# Molecular recognition of EthD by a minibinder

The target is the ethyl tert-butyl ether degradation protein EthD, from Pseudomonadota.

Target sequence: MIKMTLLIVRKAGTSFDEFKDYWVNKHLPIVQAVPEVAQYSRRYVQQYNTRSSPDHTPAAQFDGIAEAWFDSLEDALALVNSDNWINIIKKDDLNFLDVARTQMMLSEEKTFD

Starting binder sequence: MSRRRRHSPRQARAAERFIRNALRFARRGRRENPELFARFREIFLANREAYYRVLRRYGLPESIYEELERVLS

Computed backbone of the complex, before any changes:
């Protein structure tokens, strides 16, 4: 299993509530309209920073995390390099993300239970 | 080397879940957010061939897409 983790910084000048609202209510339907998402993605999760952390550990500077799961690195790269990803999904990122500070990691996932 | 480009049951359920989430928005979006609904419709209908390929790839009924088109009409 390959996991995509998007470490999100919100667009300058937007409130946290505006960021969450756009992401779940406006960006998500645009993502859902793209067929490659259904083709390659196995699970999708949005995380919103609670802004609560203990004093002994520095707080994360990210406002949210997007997580998606893929069967392989090839499938993940097929999605993120697709014309629909670049021209529709990534273009819509400009409406609610700081694209220069938002980062992506593609990782191997192991579970220990 | 894999001889199959066929899906597993897990892959098919995941693809269906994503497509049904799109249908959920389509059913409510015209009233709740007409500008976003128009954008969603434009993207979805422009990708008709790709959606049918996804349905065939995962053995999903084409009626799911046909319902989406009906709702988006």
């Amino acid at each position: 299993m390959i996991k995509m983790t998007l470490l999100i910084v919100r667009k300058a000048g937007t409130s946290f509530d505006e960021f969450k609202d756009y992401w779940v209510n406006k960006h998500l339907p645009i993502v859902q309209a793209v067929p490659e998402v259904a083709q390659y993605s196995r699970r999708y999760v949005q995380q919103y920073n609670t802004r609560s952390s203990p004093d002994h550990t520095p707080a994360a500077q990210f406002d949210g995390i997007a997580e998606a799961w893929f069967d392989s690195l090839e499938d993940a790269l097929a999605l993120v390099n697709s014309d629909n990803w670049i021209n529709i999904i990534k273009k819509d990122d400009l409406n609610f993300l700081d694209v220069a500070r938002t980062q992506m990691m593609l990782s191997e996932e192991k579970t220990f239970d | 080397m894999s001889r199959r480009r066929r899906h597993s049951p897990r892959q098919a359920r995941a693809a269906e879940r994503f497509i049904r989430n799109a249908l959920r928005f389509a059913r409510r979006g015209r009233r709740e957010n007409p500008e976003l609904f128009a954008r969603f419709r434009e993207i979805f209908l422009a990708n008709r061939e790709a959606y049918y390929r996804v349905l065939r790839r995962y053995g999903l009924p084409e009626s799911i897409y046909e319902e989406l088109e009906r709702v988006l009409s």

All structures and outcomes here are computed rather than measured, with each substitution's effect inferred from a prediction of the complex.

## Helix 3 along the target surface

Y58F removes the hydroxyl from a tyrosine in binder helix 3 that rests on target Q39 and hydrogen-bonds to the Q39 backbone and to R42. The variant's predicted engagement with the target remains steady, and Y58 is kept. F58 loses the hydrogen bonds but packs against both residues, suggesting that the ring matters more than the hydroxyl.

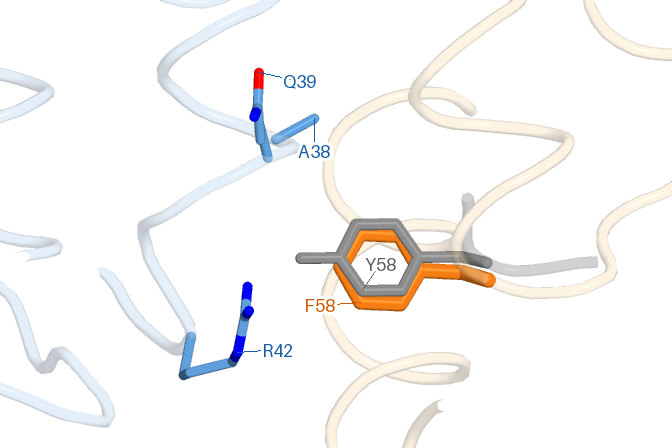
Y58F near target Q39 and R42, with the old side chain gray, the new one orange and target residues blue. The close-ups each come from a single predicted structure, whose polar contacts are dashed; a bond that most other predictions lack is treated as absent in the text.

L36F enlarges a helix 3 leucine that lies against target K26, P29 and I30. Predicted affinity goes down, so the leucine stays. F36 reaches target Y22 and keeps K26 and I30 but leaves P29, while binder R39 gains a salt bridge to target D92. The rigid ring may fit this patch poorly despite the added contacts.

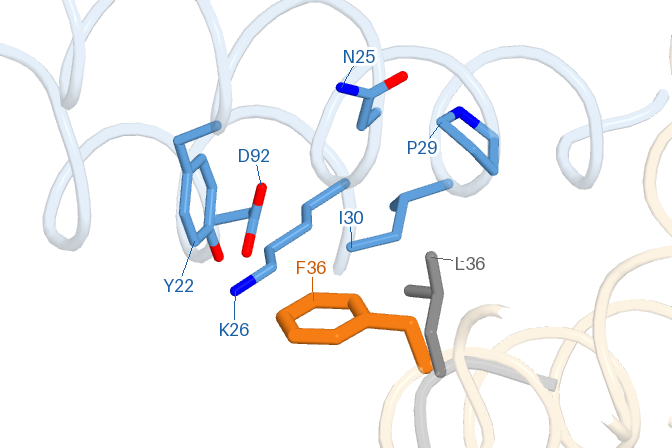
L36F with target Y22, K26, P29, I30 and D92.

A50V adds bulk to a helix 3 alanine that touches target P35. With valine in place, the binder is predicted to underperform the best design so far, still the starting sequence. V50 touches only the same proline, so the contacts offer no explanation. Valine's lower helix propensity is one possibility.

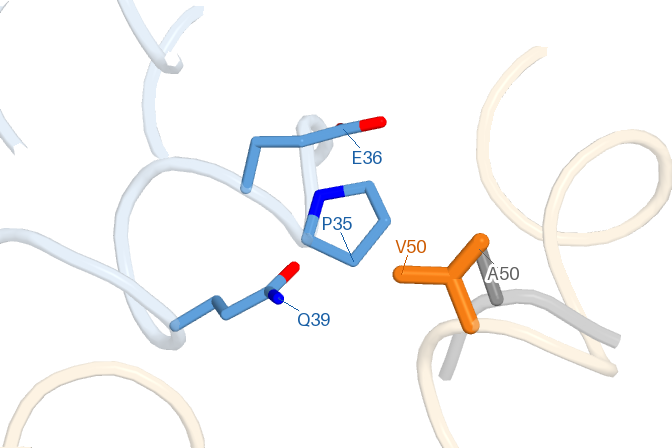
A50V beside target P35, E36 and Q39.

## Helix 2 beside target R42

A15R puts a long, positive side chain in place of a helix 2 alanine that only grazes target A38. Predicted engagement fades sharply, and the variant is dropped. R15 hydrogen-bonds to the backbone of target A38, Q39 and Y40 and pairs with D71, but it also lies against the positive R42. Binder R17 loses its bond to the R42 backbone, and F18 leaves target S41 and R43. Repulsion and disturbed neighbors probably outweigh the gains.

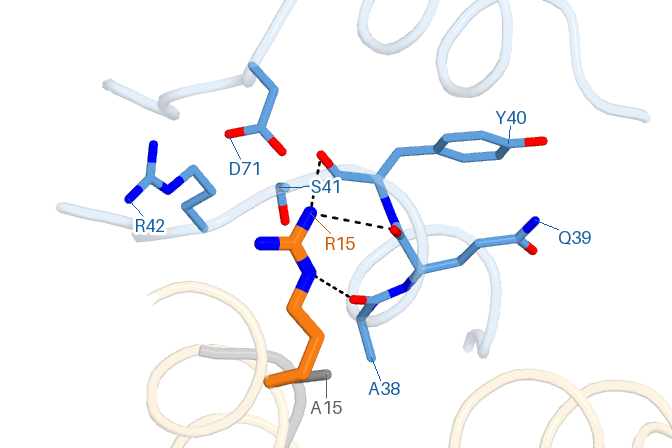
A15R with target A38 through R42 and D71.

A14N introduces an amide where a helix 2 alanine sits against target R42. Predicted affinity falls steeply, and A14 is retained. N14 adds a hydrogen bond to the R42 backbone, yet binder F18, I19 and F40 lose contact with target Y44, A38 and P29, respectively. The larger residue may shift how the whole binder sits.

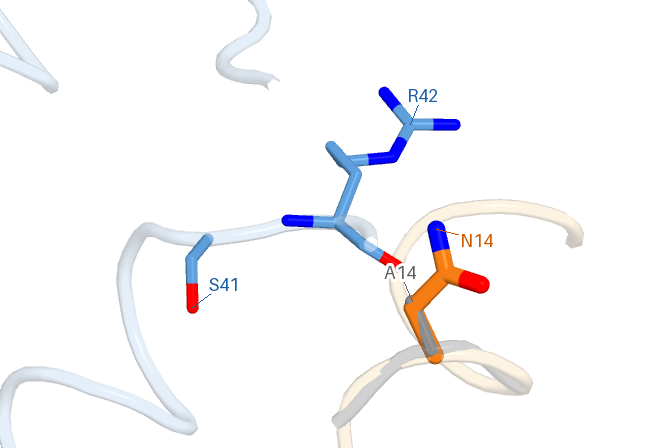
A14N next to target S41 and R42.

Q11Y replaces a helix 2 glutamine that lies on target R42 and hydrogen-bonds to D71. The variant is predicted to bind less well than the starting design and is set aside. Y11 preserves both interactions and also packs against D71, leaving the decline unexplained.

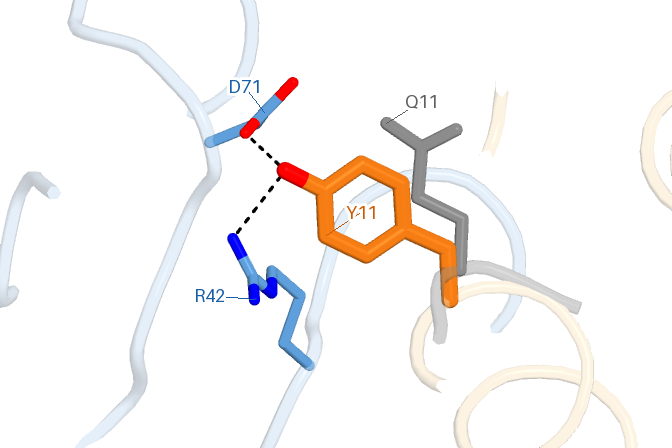
Q11Y with target R42 and D71.

## The surface around target K26 and A38

L36Q makes polar the binder leucine that touches target K26, P29 and I30. Predicted engagement intensifies, and this variant becomes the best design so far. Q36 packs against K26 and P29 and hydrogen-bonds to the K26 backbone. Binder N33 now bonds to the backbone of target N25, while binder R39 covers I30 and pairs with D92. That salt bridge also appeared with L36F, so the backbone hydrogen bonds are the likelier source of the gain.

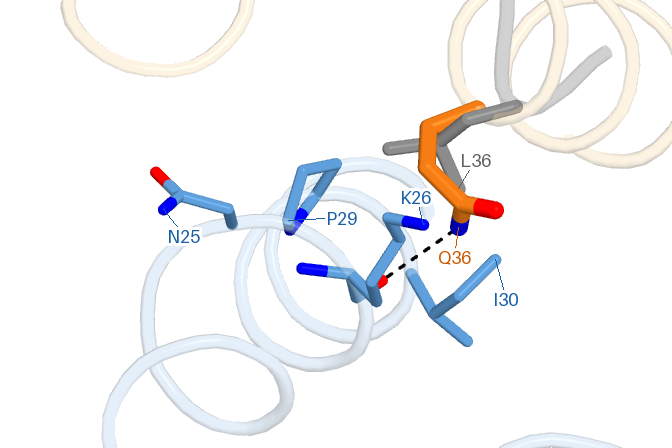
L36Q with target N25, K26, P29 and I30.

On this new background, V54A trims a helix 3 valine that contacts target A38 and Q39. With alanine in place, the binder is predicted to fall far short of the best design so far, and V54 stays. A54 makes no lasting contact, and binder Q11 and F18 lose their packing on target R42 and Y44, respectively. The valine appears to fill a space that steadies the wider interface.

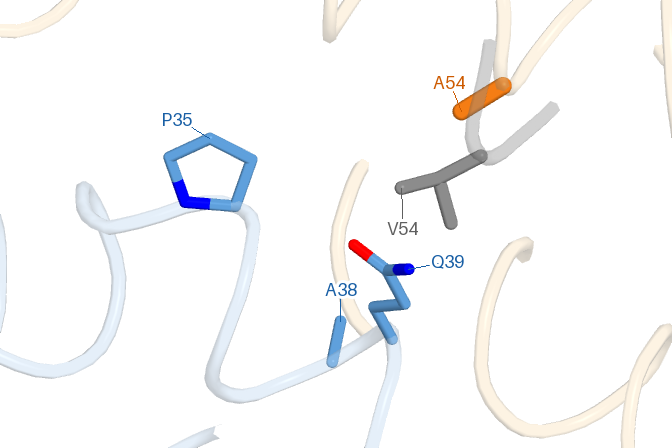
V54A near target P35, A38 and Q39.

## Aromatic positions facing target A33 to Y44

F18N replaces a helix 2 ring that spans target V37, A38 and the strand-side stretch S41 to Y44. Predicted engagement weakens greatly, so the substitution is discarded. N18 hydrogen-bonds to the backbone of A38 and S41 but packs only against A38. These polar bonds seem a poor exchange for a broad buried surface.

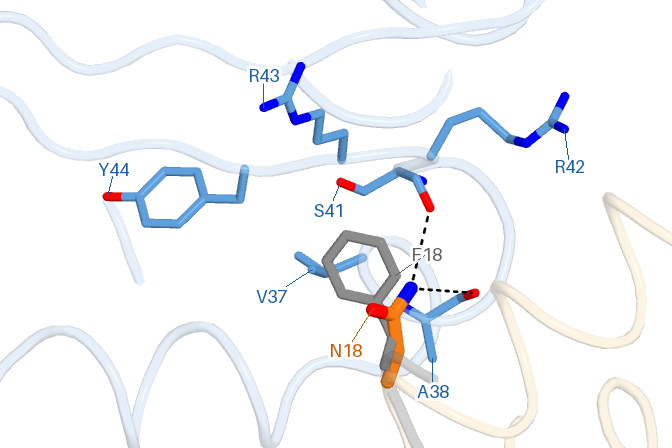
F18N with target V37, A38 and S41 through Y44.

Y51T shortens a helix 3 tyrosine that covers target A33 and P35 and hydrogen-bonds to the backbone of Q32 and A33. Predicted affinity declines, and the threonine is not kept. T51 hardly reaches A33 or P35, and binder R17 and F18 lose their contacts with target R42. Small gains elsewhere apparently cannot replace the tyrosine's reach.

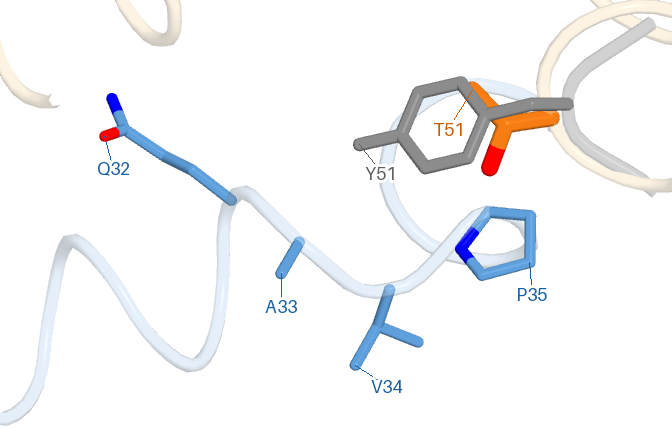
Y51T facing target Q32 through P35.

Y58Q trades the binder ring that contacts target Q39 and R42 for a flexible amide. The variant is predicted to trail the best design so far by a wide margin, and Y58 remains. Q58 only brushes the two residues. Together with Y58F, this suggests that aromatic packing is what the position supplies.

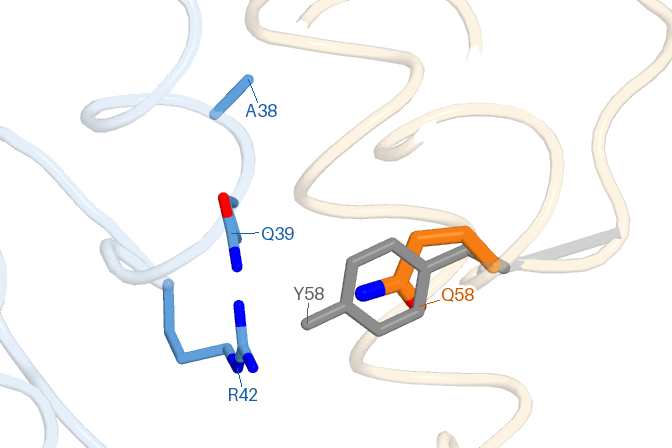
Y58Q near target A38, Q39 and R42.

Y51W enlarges the binder ring that covers target A33 and P35 and bonds to the Q32 and A33 backbone. Predicted engagement strengthens, making L36Q/Y51W the best design so far. W51 keeps the hydrogen bond to A33, though not to Q32, and extends its packing to V34 and A38. Binder F44 meets target A33, while I19 leaves A38. The indole probably suits this nonpolar patch because it offers more surface and can still donate a hydrogen bond.

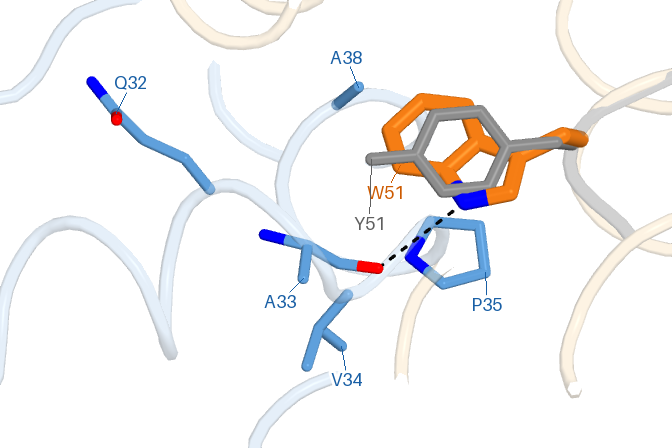
Y51W with target Q32 through P35 and A38.

F18M, made on L36Q/Y51W, puts a flexible hydrophobic chain in place of the ring spanning target V37, A38 and S41 to Y44. Predicted affinity drops, and F18 is retained. M18 holds only V37 and A38, and binder Y58 loses its hydrogen bond to target R42. Hydrophobicity alone seems insufficient without the ring's breadth.

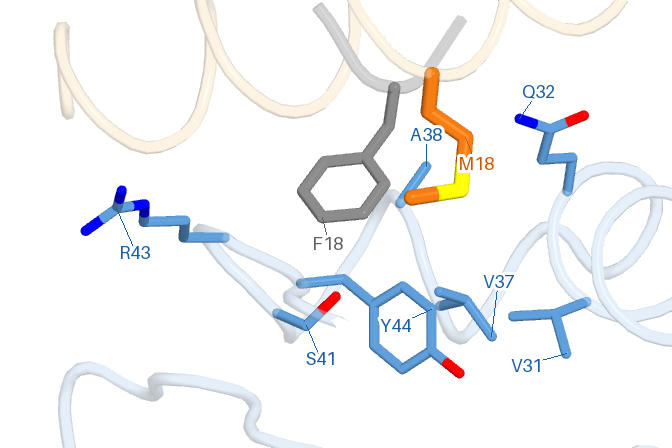
F18M with target V37, A38, S41, R43 and Y44.

Y58F, now on L36Q/Y51W, again removes the hydroxyl from the tyrosine that bonds to target Q39 and R42. The binder is predicted to match the best design so far, which keeps its tyrosine. F58 packs only against Q39 here, again implying that the hydrogen bonds add little.

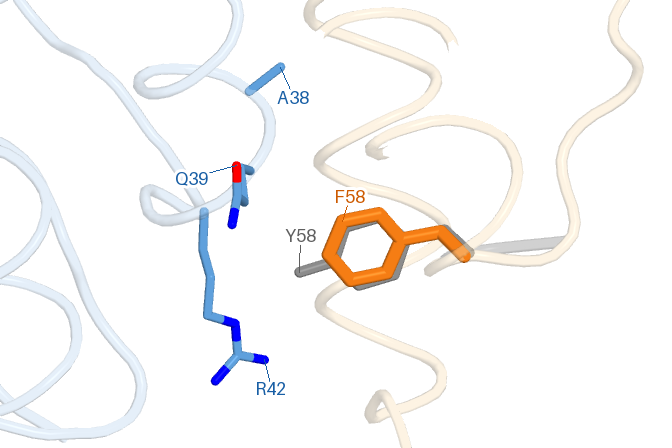
Y58F beside target A38, Q39 and R42.

## Helix 2 near target S41, R42 and D71

Q11E gives a negative charge to the binder glutamine that lies on target R42 and bonds to D71. Predicted engagement is about the same, and Q11 stays. E11 forms a salt bridge with R42 but sits close to the negative D71, so attraction and repulsion may cancel.

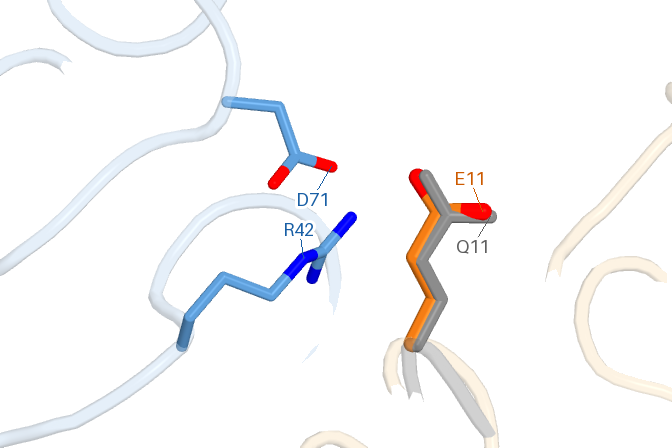
Q11E with target R42 and D71.

A15K lengthens and charges the binder alanine that skims target A38. Predicted affinity decreases, and the variant is not adopted. K15 packs against A38 and hydrogen-bonds to the backbone of A38 and S41. However, binder Q11 and A14 come away from target R42, and Q11 loses D71. Like arginine here, lysine appears to make its own contacts at its neighbors' expense.

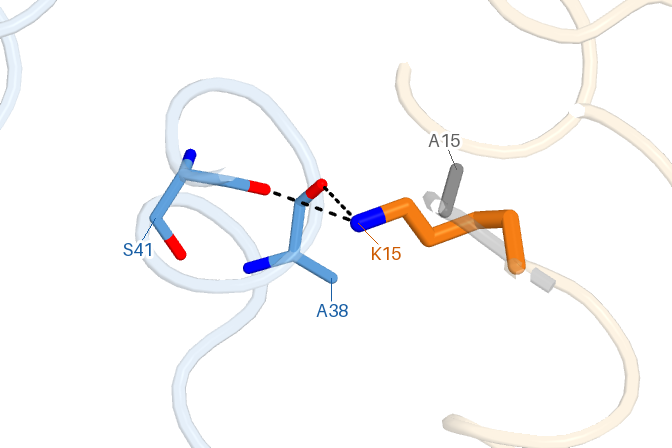
A15K next to target A38 and S41.

## What EthD asks of a binder

The best design overall is L36Q/Y51W, predicted to bind far better than the starting sequence, with a confidently modelled interface.

Final binder sequence: MSRRRRHSPRQARAAERFIRNALRFARRGRRENPEQFARFREIFLANREAWYRVLRRYGLPESIYEELERVLS

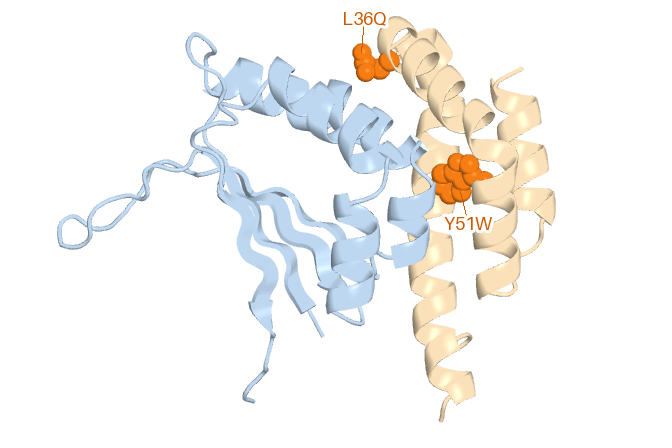
The final complex, with the target pale blue, the binder pale orange and the substituted side chains Q36 and W51 as orange spheres.

The predictions favor an interface carried by three binder rings and a valine. F18 spreads across target V37, A38 and S41 to Y44, where neither methionine nor asparagine matches it. Position 51 does best with tryptophan over target A33 to P35 and A38. Position 58 takes either tyrosine or phenylalanine against target Q39, and V54 supplies nonpolar bulk near that same residue.

Toward the ends of the interface, the predictions favor polar side chains. Glutamine at binder position 36 bonds to the target K26 backbone, and glutamine or glutamate at position 11 sits by target R42 and D71. Alanine is preferred over the alternatives tried at binder positions 14, 15 and 50.

The computed outcomes argue against shrinking the rings or V54, placing aromatics at 11 or 36, and putting long positive side chains at 15. A new hydrogen bond or salt bridge is not expected to help when it displaces existing packing.